# Interface edits in an antibody Fv designed against a Rhizobium DUF4263 protein

The target, a DUF4263 domain-containing protein from Rhizobium (possibly a single domain of it): MERHVRTMLKLREIDRNFKRRSFNDGVYSATFPFVELANDKPVKILKPIYLGQDDPSRILDHGNKWLFTVNRLKQLLPRDIVFAVEGPTGQSSRRRAFQEAIDQFRASDIQVVDATREHELLEAVRS

The starting antibody Fv: VH: EVQLQQSGAELVKPGASVKLSCKASGYTFTSYRSHWVKQRPGRGLEWIGRINNKTGYIKYNLKFKSKATLTVDKPSSTAYMQLSSLTSEDSAVYYCARGSIKSRDKFDYWGQGTTLTVSS VL: QAVVTQESALTTSPGETVTLTCRSSTGDVDFFYIVNWVQEKPRHLFTGLIGGTDKRVPGVPARFSGSLIGNKAALTITGAQTEDEAIYFCALEHQSIWVFGGGTKLTVL

Co-folded model of the target and the binder:
Amino acid sequence: MERHVRTMLKLREIDRNFKRRSFNDGVYSATFPFVELANDKPVKILKPIYLGQDDPSRILDHGNKWLFTVNRLKQLLPRDIVFAVEGPTGQSSRRRAFQEAIDQFRASDIQVVDATREHELLEAVRS
Amino acid sequence: EVQLQQSGAELVKPGASVKLSCKASGYTFTSYRSHWVKQRPGRGLEWIGRINNKTGYIKYNLKFKSKATLTVDKPSSTAYMQLSSLTSEDSAVYYCARGSIKSRDKFDYWGQGTTLTVSS
Amino acid sequence: QAVVTQESALTTSPGETVTLTCRSSTGDVDFFYIVNWVQEKPRHLFTGLIGGTDKRVPGVPARFSGSLIGNKAALTITGAQTEDEAIYFCALEHQSIWVFGGGTKLTVL
């Protein structure tokens, strides 16, 4: 999914605005594949996240990992954070778990976009 | 009882700025977002933006990003919207609405509206 | 920007079931959308009816329900009453941006 997002950004000639960047609070470290810089300062993060696991608990666990990461590193991260998510198809229990995960992202003011809808992903990146 | 009390009607000249207020009572202000909505006759409702009452994080409708500035004052439980460079197109009724952070921004309570008239 | 489309007007009778719909120009209204339904009565009296797509605001009569039907959001009034005559707006949240529909004027005769 990260590769798909990178290809889409390159086709629109906006990939040069985003760099891979690591953040470390002295104990916890994470790397984000798409960090927009302005005057060498991070101003936006775009993170592709796959949330289509076969098990509802795995969907929630994966979402919670990235929610924890953002909250843990919050003082180092830019305020503008976008999760480009790919959700499950079909099953209602997996859909409910997915909805819970993205609701938790939204509650932390993380913008959620559908990684499969290129036009809307590009609008989130440009905003 | 949950209440959103908006400031009174405004009559202003083109080019001026105005700051509208929305005072909340009856709930924990910092557990919610404040939303702002514009209504013109025959034009329906337009969402202007929202502010997280705890963190101050703002999301604007791009149409209003250069027009509106959202702020909050936590001690008074009051949300504000400043509108700049006013034109006749800004004449409208403006509402604040409460959005729950944990419940998908449910718009359960609305203020009474503030009428803004921009007149030359 | 998304355009959110509602029926401009609907007429029903007391006791009838009526369904108002809400669609987006950007695609099917799915789990990436959050749906709210808001009632406007005269003198700009706005009250929330449904939030989070299908959750009634406390105090809203049980005859109001929200759902997703096909590719649209829906507000269903089961057993419409004369006081339900109002304008009904849907609001769709997609990618942290809320867009209101044009409103449906419901007449109850």

Numbering runs sequentially along each chain shown. Binder residues are labelled heavy or light, and all others belong to the target. Every structure and binding effect described here is computed rather than measured.

In the starting model, the light chain covers a nonpolar patch formed by target Val85, Phe98, Val112 and Val113, and reaches the charged residues Arg95, Arg106, Arg117 and Glu120. The heavy chain meets a more polar surface that includes target Arg79, Asp103, Asp109 and Gln111. Each candidate is built from, and compared with, the best design so far, called the incumbent.

## Candidate 1

Relative to the incumbent, heavy Asn52His + light Phe32His + light Gln95Asn is predicted to strongly disfavor complex formation. Originally, heavy Asn52 hydrogen-bonds to target Asp109, light Phe32 rests on the nonpolar patch, and light Gln95 engages target Gln111, Val113 and Glu120. The variant cannot be placed reliably on the target, and with three contact points altered, no single edit can be blamed.

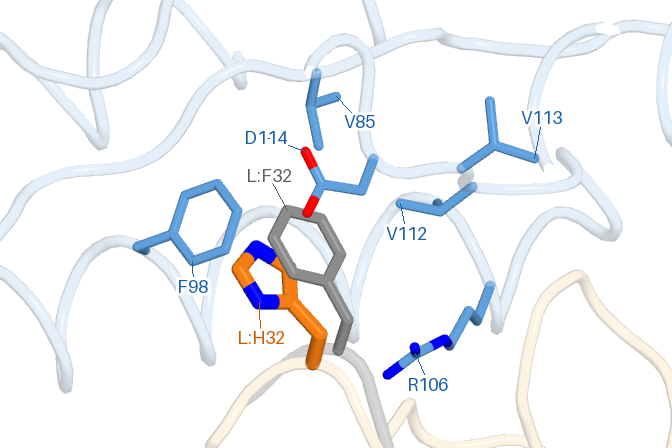
Light Phe32His laid onto the earlier pose, with the old side chain gray, the new one orange, and target residues including Val85, Phe98 and Val112 blue. Only one of the repeated predictions is pictured each time, with dashes for its possible hydrogen bonds; the discussion ignores those that don't recur across predictions.

## Candidate 2

The predicted affinity of heavy Arg33Ser + light Ile34Asn comes out far behind the incumbent's. Heavy Arg33 forms a salt bridge with target Asp109 and a hydrogen bond to the backbone of Arg106, a residue that light Ile34 also lies against. No dependable pose emerges for the variant, but serine lacks arginine's charge and reach, and asparagine probably replaces a nonpolar contact poorly.

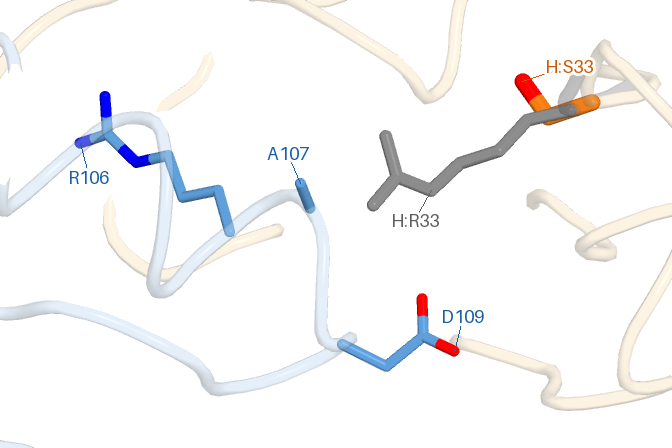
Heavy Arg33Ser, with target Arg106, Ala107 and Asp109.

## Candidate 3

Heavy Gly56Asp + light Phe31Val + light Lys55Glu appears beneficial to modelled binding, and all three edits are carried forward. Light Phe31 contacts target Arg95 and Phe98, whereas valine contacts Phe98 and Gln99 and makes a backbone hydrogen bond to Arg106. Heavy position 56 still only grazes target Arg79, and light position 55 has no stable partner. The altered packing or the added negative charge may help, but their effects are not separated.

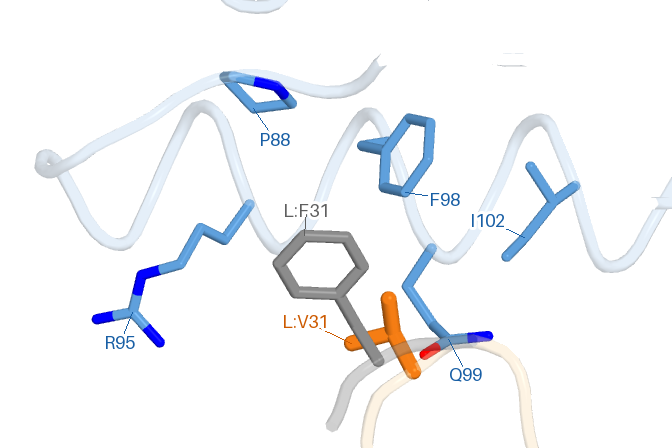
Light Phe31Val, with target Arg95, Phe98, Gln99 and Ile102.

## Candidate 4

Heavy Tyr57Val + light Ser96Lys is flagged for a large predicted loss of affinity. In the incumbent, heavy Tyr57 lies against target Arg79 and Asp109 and hydrogen-bonds to Asp80, while light Ser96 just reaches Gln111. The variant's placement is uncertain. Valine may be too short to replace the ring, or lysine may fit badly at the interface margin.

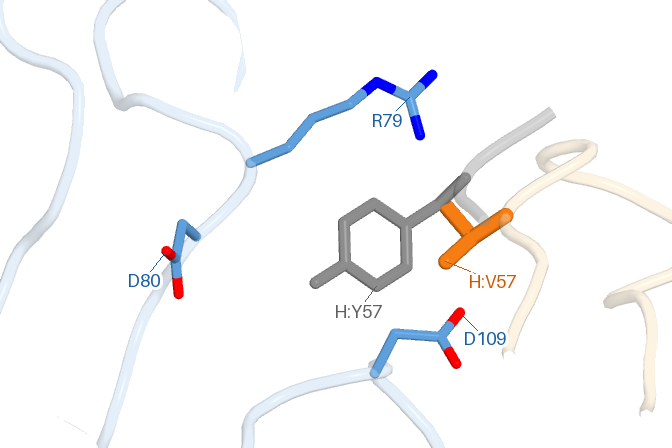
Heavy Tyr57Val, with target Arg79, Asp80 and Asp109.

## Candidate 5

The light Gly27Trp variant is expected to bind the target less well. Glycine brushes target Arg117, and tryptophan, despite its size, only brushes Arg117 and Glu120. These contacts do not explain the loss, although the loop may need glycine's backbone flexibility.

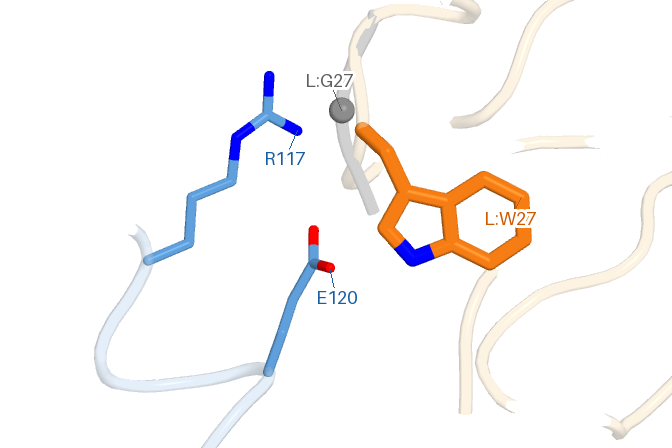
Light Gly27Trp, with target Arg117 and Glu120.

## Candidate 6

Compared with the incumbent, light Ile34Phe is predicted to disfavor complex formation. Both side chains lie against target Arg106, but nearby light Val31 loses its contact with Gln99. This suggests that the larger, rigid ring disturbs how the loop sits on the target helix.

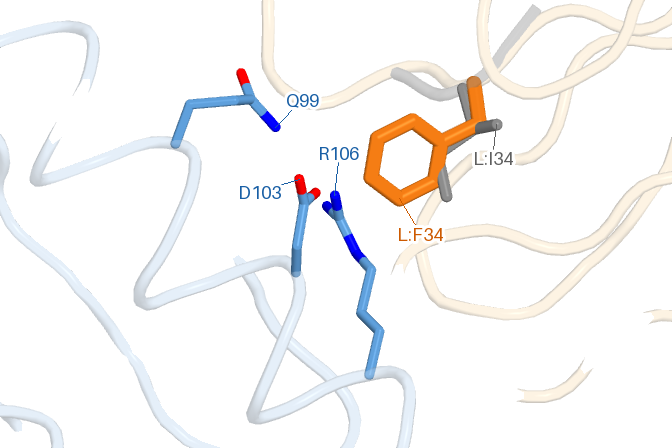
Light Ile34Phe, with target Gln99, Asp103 and Arg106.

## Candidate 7

The computed affinity of light Ile34Leu comes out about even with the incumbent's, and isoleucine stays. Leucine preserves the contact with target Arg106, while heavy Arg104 gains one with Gln99 to no evident benefit. The position seems to tolerate different branching when size and aliphatic character are conserved.

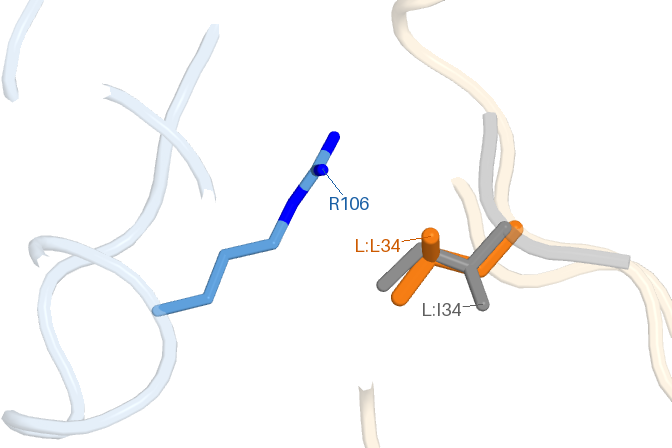
Light Ile34Leu, with target Arg106.

## Candidate 8

Heavy Thr55Asn + heavy Lys102Glu appears detrimental to predicted binding. Heavy position 55 keeps its backbone hydrogen bond to target Arg79, and heavy position 102 has no persistent target contact before or after. The contacts therefore leave the loss unexplained, and either edit could be responsible.

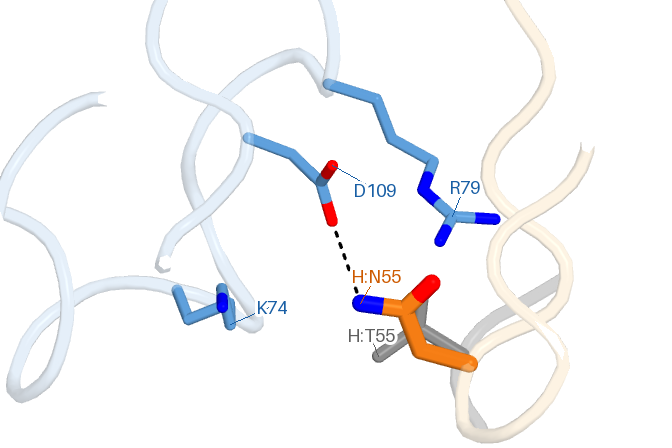
Heavy Thr55Asn, with target Lys74, Arg79 and Asp109.

## Candidate 9

For heavy Arg50His + heavy Tyr57Trp + heavy Lys102Glu, the prediction flags a loss of affinity. Heavy Arg50 forms a salt bridge with target Asp109 that the shorter, mostly neutral histidine does not replace. Heavy Trp57 still covers target Arg79 and Asp109, but hydrogen-bonds to the Arg79 backbone instead of Asp80. Heavy Glu102 again finds no partner. The missing salt bridge is a plausible cause, though it is not tested alone.

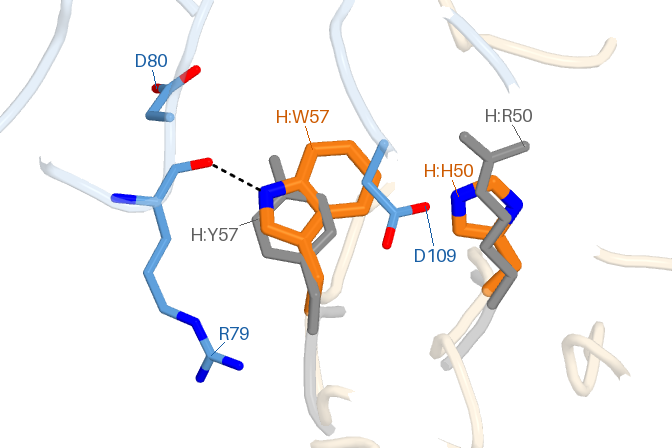
Heavy Tyr57Trp and heavy Arg50His, with target Arg79, Asp80 and Asp109.

## Candidate 10

The heavy Asn52Arg + light Asp28Tyr + light Phe32Leu variant is expected to bind far less well. Some contacts are new: heavy Arg52 turns a hydrogen bond with target Asp109 into a salt bridge and reaches the Ala107 backbone, and light Tyr28 engages Arg117. Light Leu32 keeps target Val85, Phe98 and Asp114 and adds Ile102, but gives up Val112 and Val113. Poorer coverage of the patch, or crowding around Asp109, may outweigh the new polar bonds.

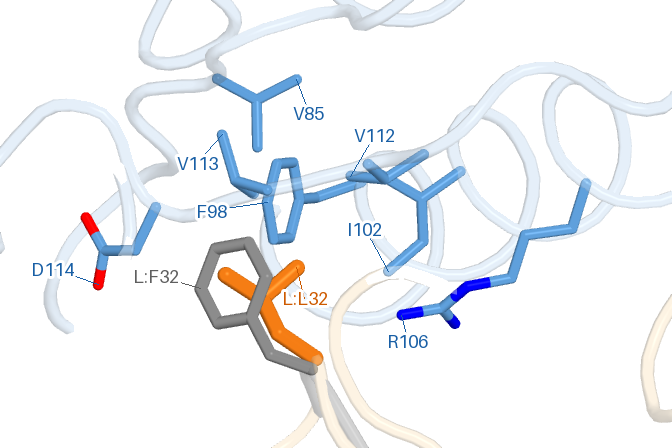
Light Phe32Leu, with target Val85, Phe98, Ile102, Val112 and Val113.

## Candidate 11

Relative to the incumbent, heavy Asp105Ile is predicted to favor complex formation, and it is carried forward. Neither residue makes lasting contact with the target. Elsewhere, heavy Thr55 gains a hydrogen bond to target Asp109, while heavy Arg104 approaches the like-charged Arg106. These mixed changes do not readily explain the gain, which may arise indirectly from the conformation of CDR-H3, the third heavy-chain binding loop.

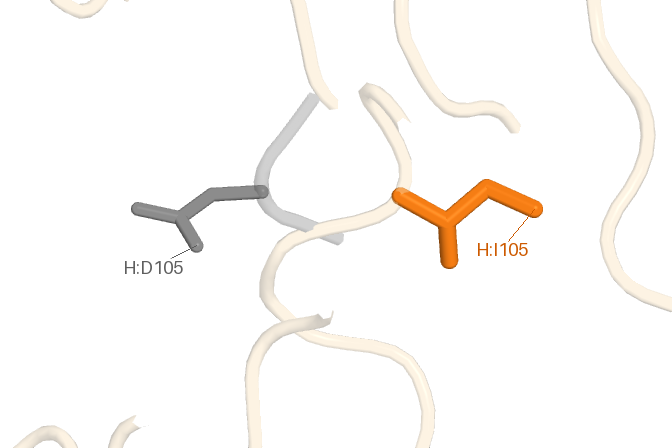
Heavy Asp105Ile, with the old binder laid onto the new pose and no target residue near enough to draw.

## Candidate 12

The modelled affinity of heavy Lys106Ser + light Val31Glu comes out ahead, making this the new incumbent. Light Glu31 retains valine's contacts with target Phe98 and Gln99, and adds a salt bridge to Arg95 and a backbone hydrogen bond to Arg106. Heavy position 106 has no steady partner in either form.

Heavy Arg104 is no longer close to target Arg106, although hydrogen bonds from heavy Thr55 to Asp109 and from light Phe32 to Arg106 disappear. The salt bridge is an attractive explanation, but this pair of edits cannot establish it.

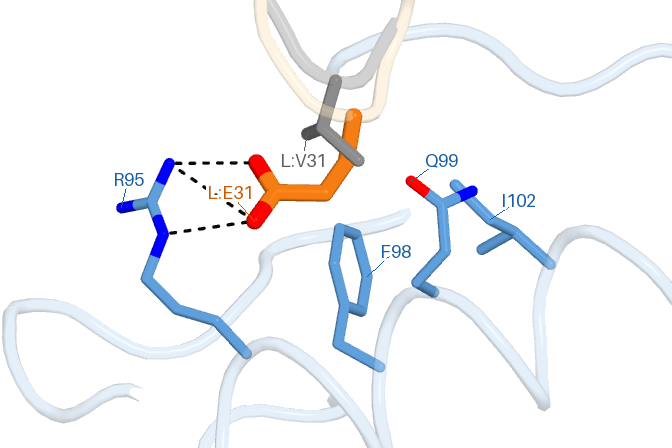
Light Val31Glu, with target Arg95, Phe98, Gln99 and Ile102.

## Candidate 13

Heavy Tyr57Trp + light Tyr33Phe + light Ile34Thr appears detrimental to computed binding. Heavy Trp57 keeps tyrosine's packing and adds a hydrogen bond to the target Arg79 backbone. Light position 33 remains marginal, and the smaller light Thr34 scarcely reaches target Arg106. Light Phe32 regains its backbone bond to Arg106, while heavy Lys59 loses its bond to Gln111. Reduced packing at light position 34 may contribute, although heavy Trp57 also accompanies the loss in candidate 9.

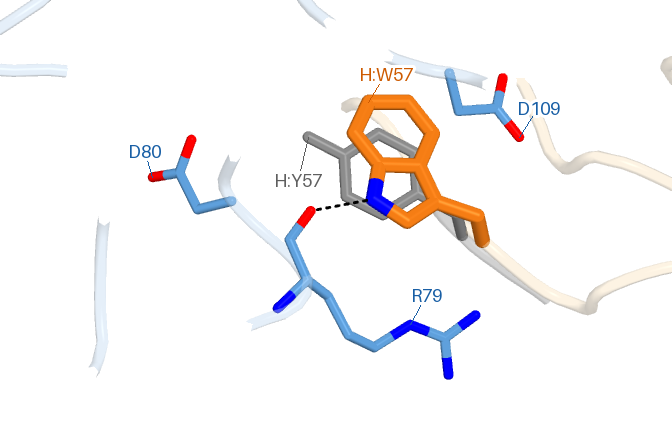
Heavy Tyr57Trp, with target Arg79, Asp80 and Asp109.

## Candidate 14

Light Glu31Phe is flagged for a predicted drop in affinity. The restored starting residue touches target Arg95, Phe98 and Gln99 and keeps the backbone bond to Arg106, but cannot form the salt bridge. Heavy Lys59 also loses its bond to target Gln111. This single edit isolates a preference for glutamate over phenylalanine, probably because pairing with the charge of Arg95 is worth more than resting against it.

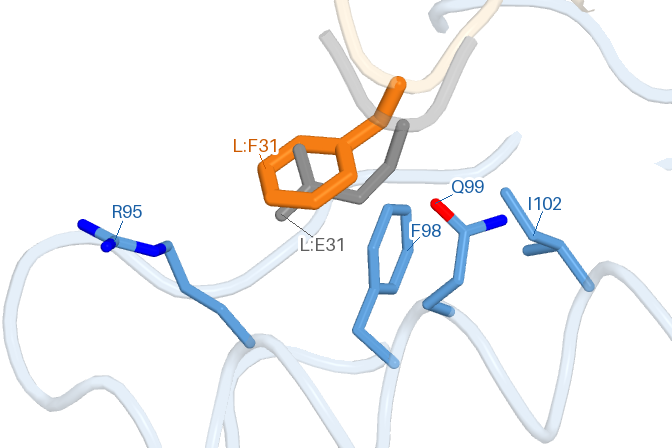
Light Glu31Phe, with target Arg95, Phe98, Gln99 and Ile102.

## Candidate 15

The heavy Asn52His variant is expected to bind more weakly. Asparagine both touches and hydrogen-bonds to target Asp109, whereas histidine hardly meets it. A salt bridge gained between heavy Arg50 and Asp109 does not make up the difference. The compact amide seems to fit better than the ring, which may also account for part of the loss in candidate 1.

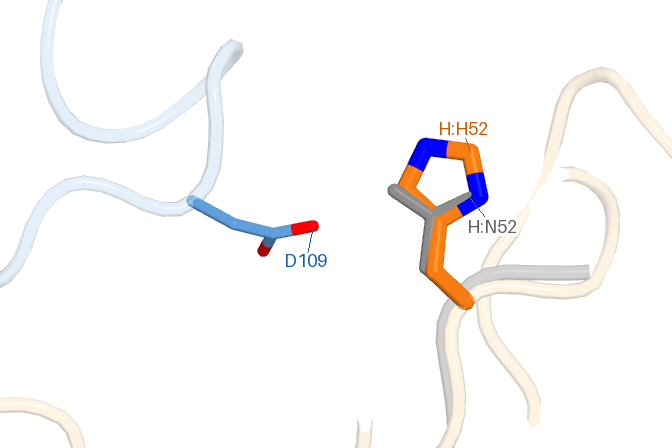
Heavy Asn52His, with target Asp109.

## Candidate 16

Against the incumbent, light Glu31Asp + light Phe32Arg + light Ser96Ile is predicted to disfavor complex formation severely. The shorter light Asp31 keeps the salt bridge to target Arg95 but loses its other contacts. Light Arg32 leaves the nonpolar patch and pairs with target Glu120, close to the like-charged Arg117.

Light Ile96 gains packing against target Asp109 and Gln111, and heavy Arg50 pairs with Asp109, but heavy Lys59 loses Gln111 and heavy Arg104 loses Gln99. Vacating the patch is a likely major cost, though it is not isolated.

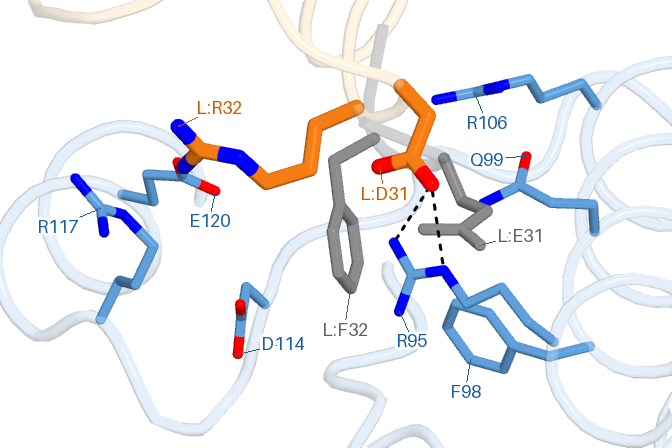
Light Phe32Arg and light Glu31Asp, with target Arg95, Phe98, Arg117 and Glu120.

## Candidate 17

The predicted affinity of heavy Arg33Ile + light Gln95Arg comes out behind the incumbent's. Heavy Ile33 loses both of arginine's links, to target Asp109 and the Arg106 backbone. Light Arg95 preserves glutamine's contacts and adds a salt bridge to target Glu123, while heavy Arg50 and heavy Thr55 gain bonds to Asp109. As in candidate 2, the result suggests that heavy Arg33 is hard to replace, but the accompanying edit could also contribute.

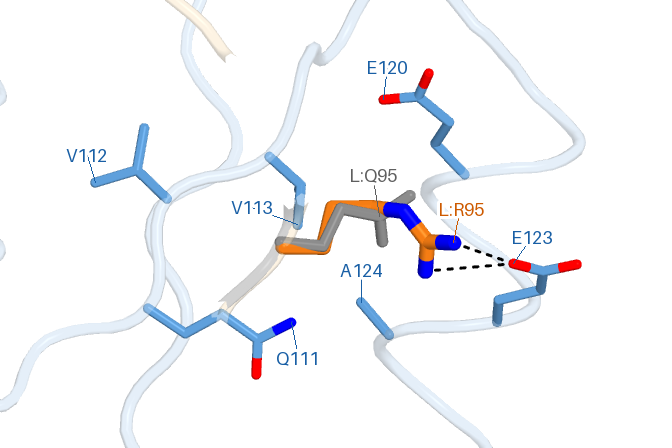
Light Gln95Arg, with target Gln111, Val113, Glu120 and Glu123.

## The final design and the preferences of the site

Candidate 12 is the best design overall: VH: EVQLQQSGAELVKPGASVKLSCKASGYTFTSYRSHWVKQRPGRGLEWIGRINNKTDYIKYNLKFKSKATLTVDKPSSTAYMQLSSLTSEDSAVYYCARGSIKSRISFDYWGQGTTLTVSS VL: QAVVTQESALTTSPGETVTLTCRSSTGDVDEFYIVNWVQEKPRHLFTGLIGGTDERVPGVPARFSGSLIGNKAALTITGAQTEDEAIYFCALEHQSIWVFGGGTKLTVL

It carries heavy Gly56Asp + heavy Asp105Ile + heavy Lys106Ser + light Phe31Glu + light Lys55Glu. Its predicted binding is far better than that of the starting Fv, and its interface is modelled with confidence.

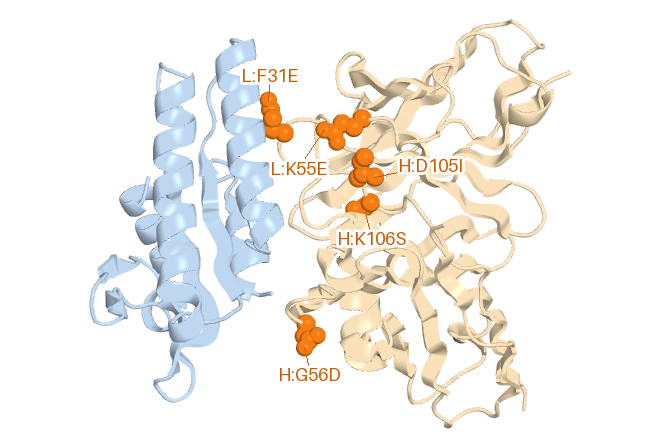
The final complex, with the target pale blue, the binder pale orange, and side chains that differ from the start as orange spheres.

On the light chain, the predictions favor nonpolar packing bordered by matched polar groups. Light Phe32 covers the patch around target Val85 and Phe98, and every candidate replacing it fares far worse, although always alongside other edits. Light position 31 favors glutamate, which both pairs with target Arg95 and lies along Phe98 and Gln99. Light position 34 suits isoleucine or leucine against target Arg106. Light His94 and light Gln95 meet target Glu120, though neither is tested alone.

On the heavy chain, the predictions favor preserving the network around target Asp109: a long cation at position 33, a small amide at 52 and tyrosine at 57. Only the asparagine is supported by a single edit. Heavy Lys59 and heavy Arg104, never varied, add bonds to target Gln111 and Asp103. Residues outside the contact surface also matter, since isoleucine is favored over aspartate at heavy position 105.

The predictions argue against tryptophan at light position 27, phenylalanine at light positions 31 and 34, and histidine at heavy position 52. They also discourage giving up central contacts for new salt bridges, which do not rescue candidates lacking light Phe32 or heavy Arg33.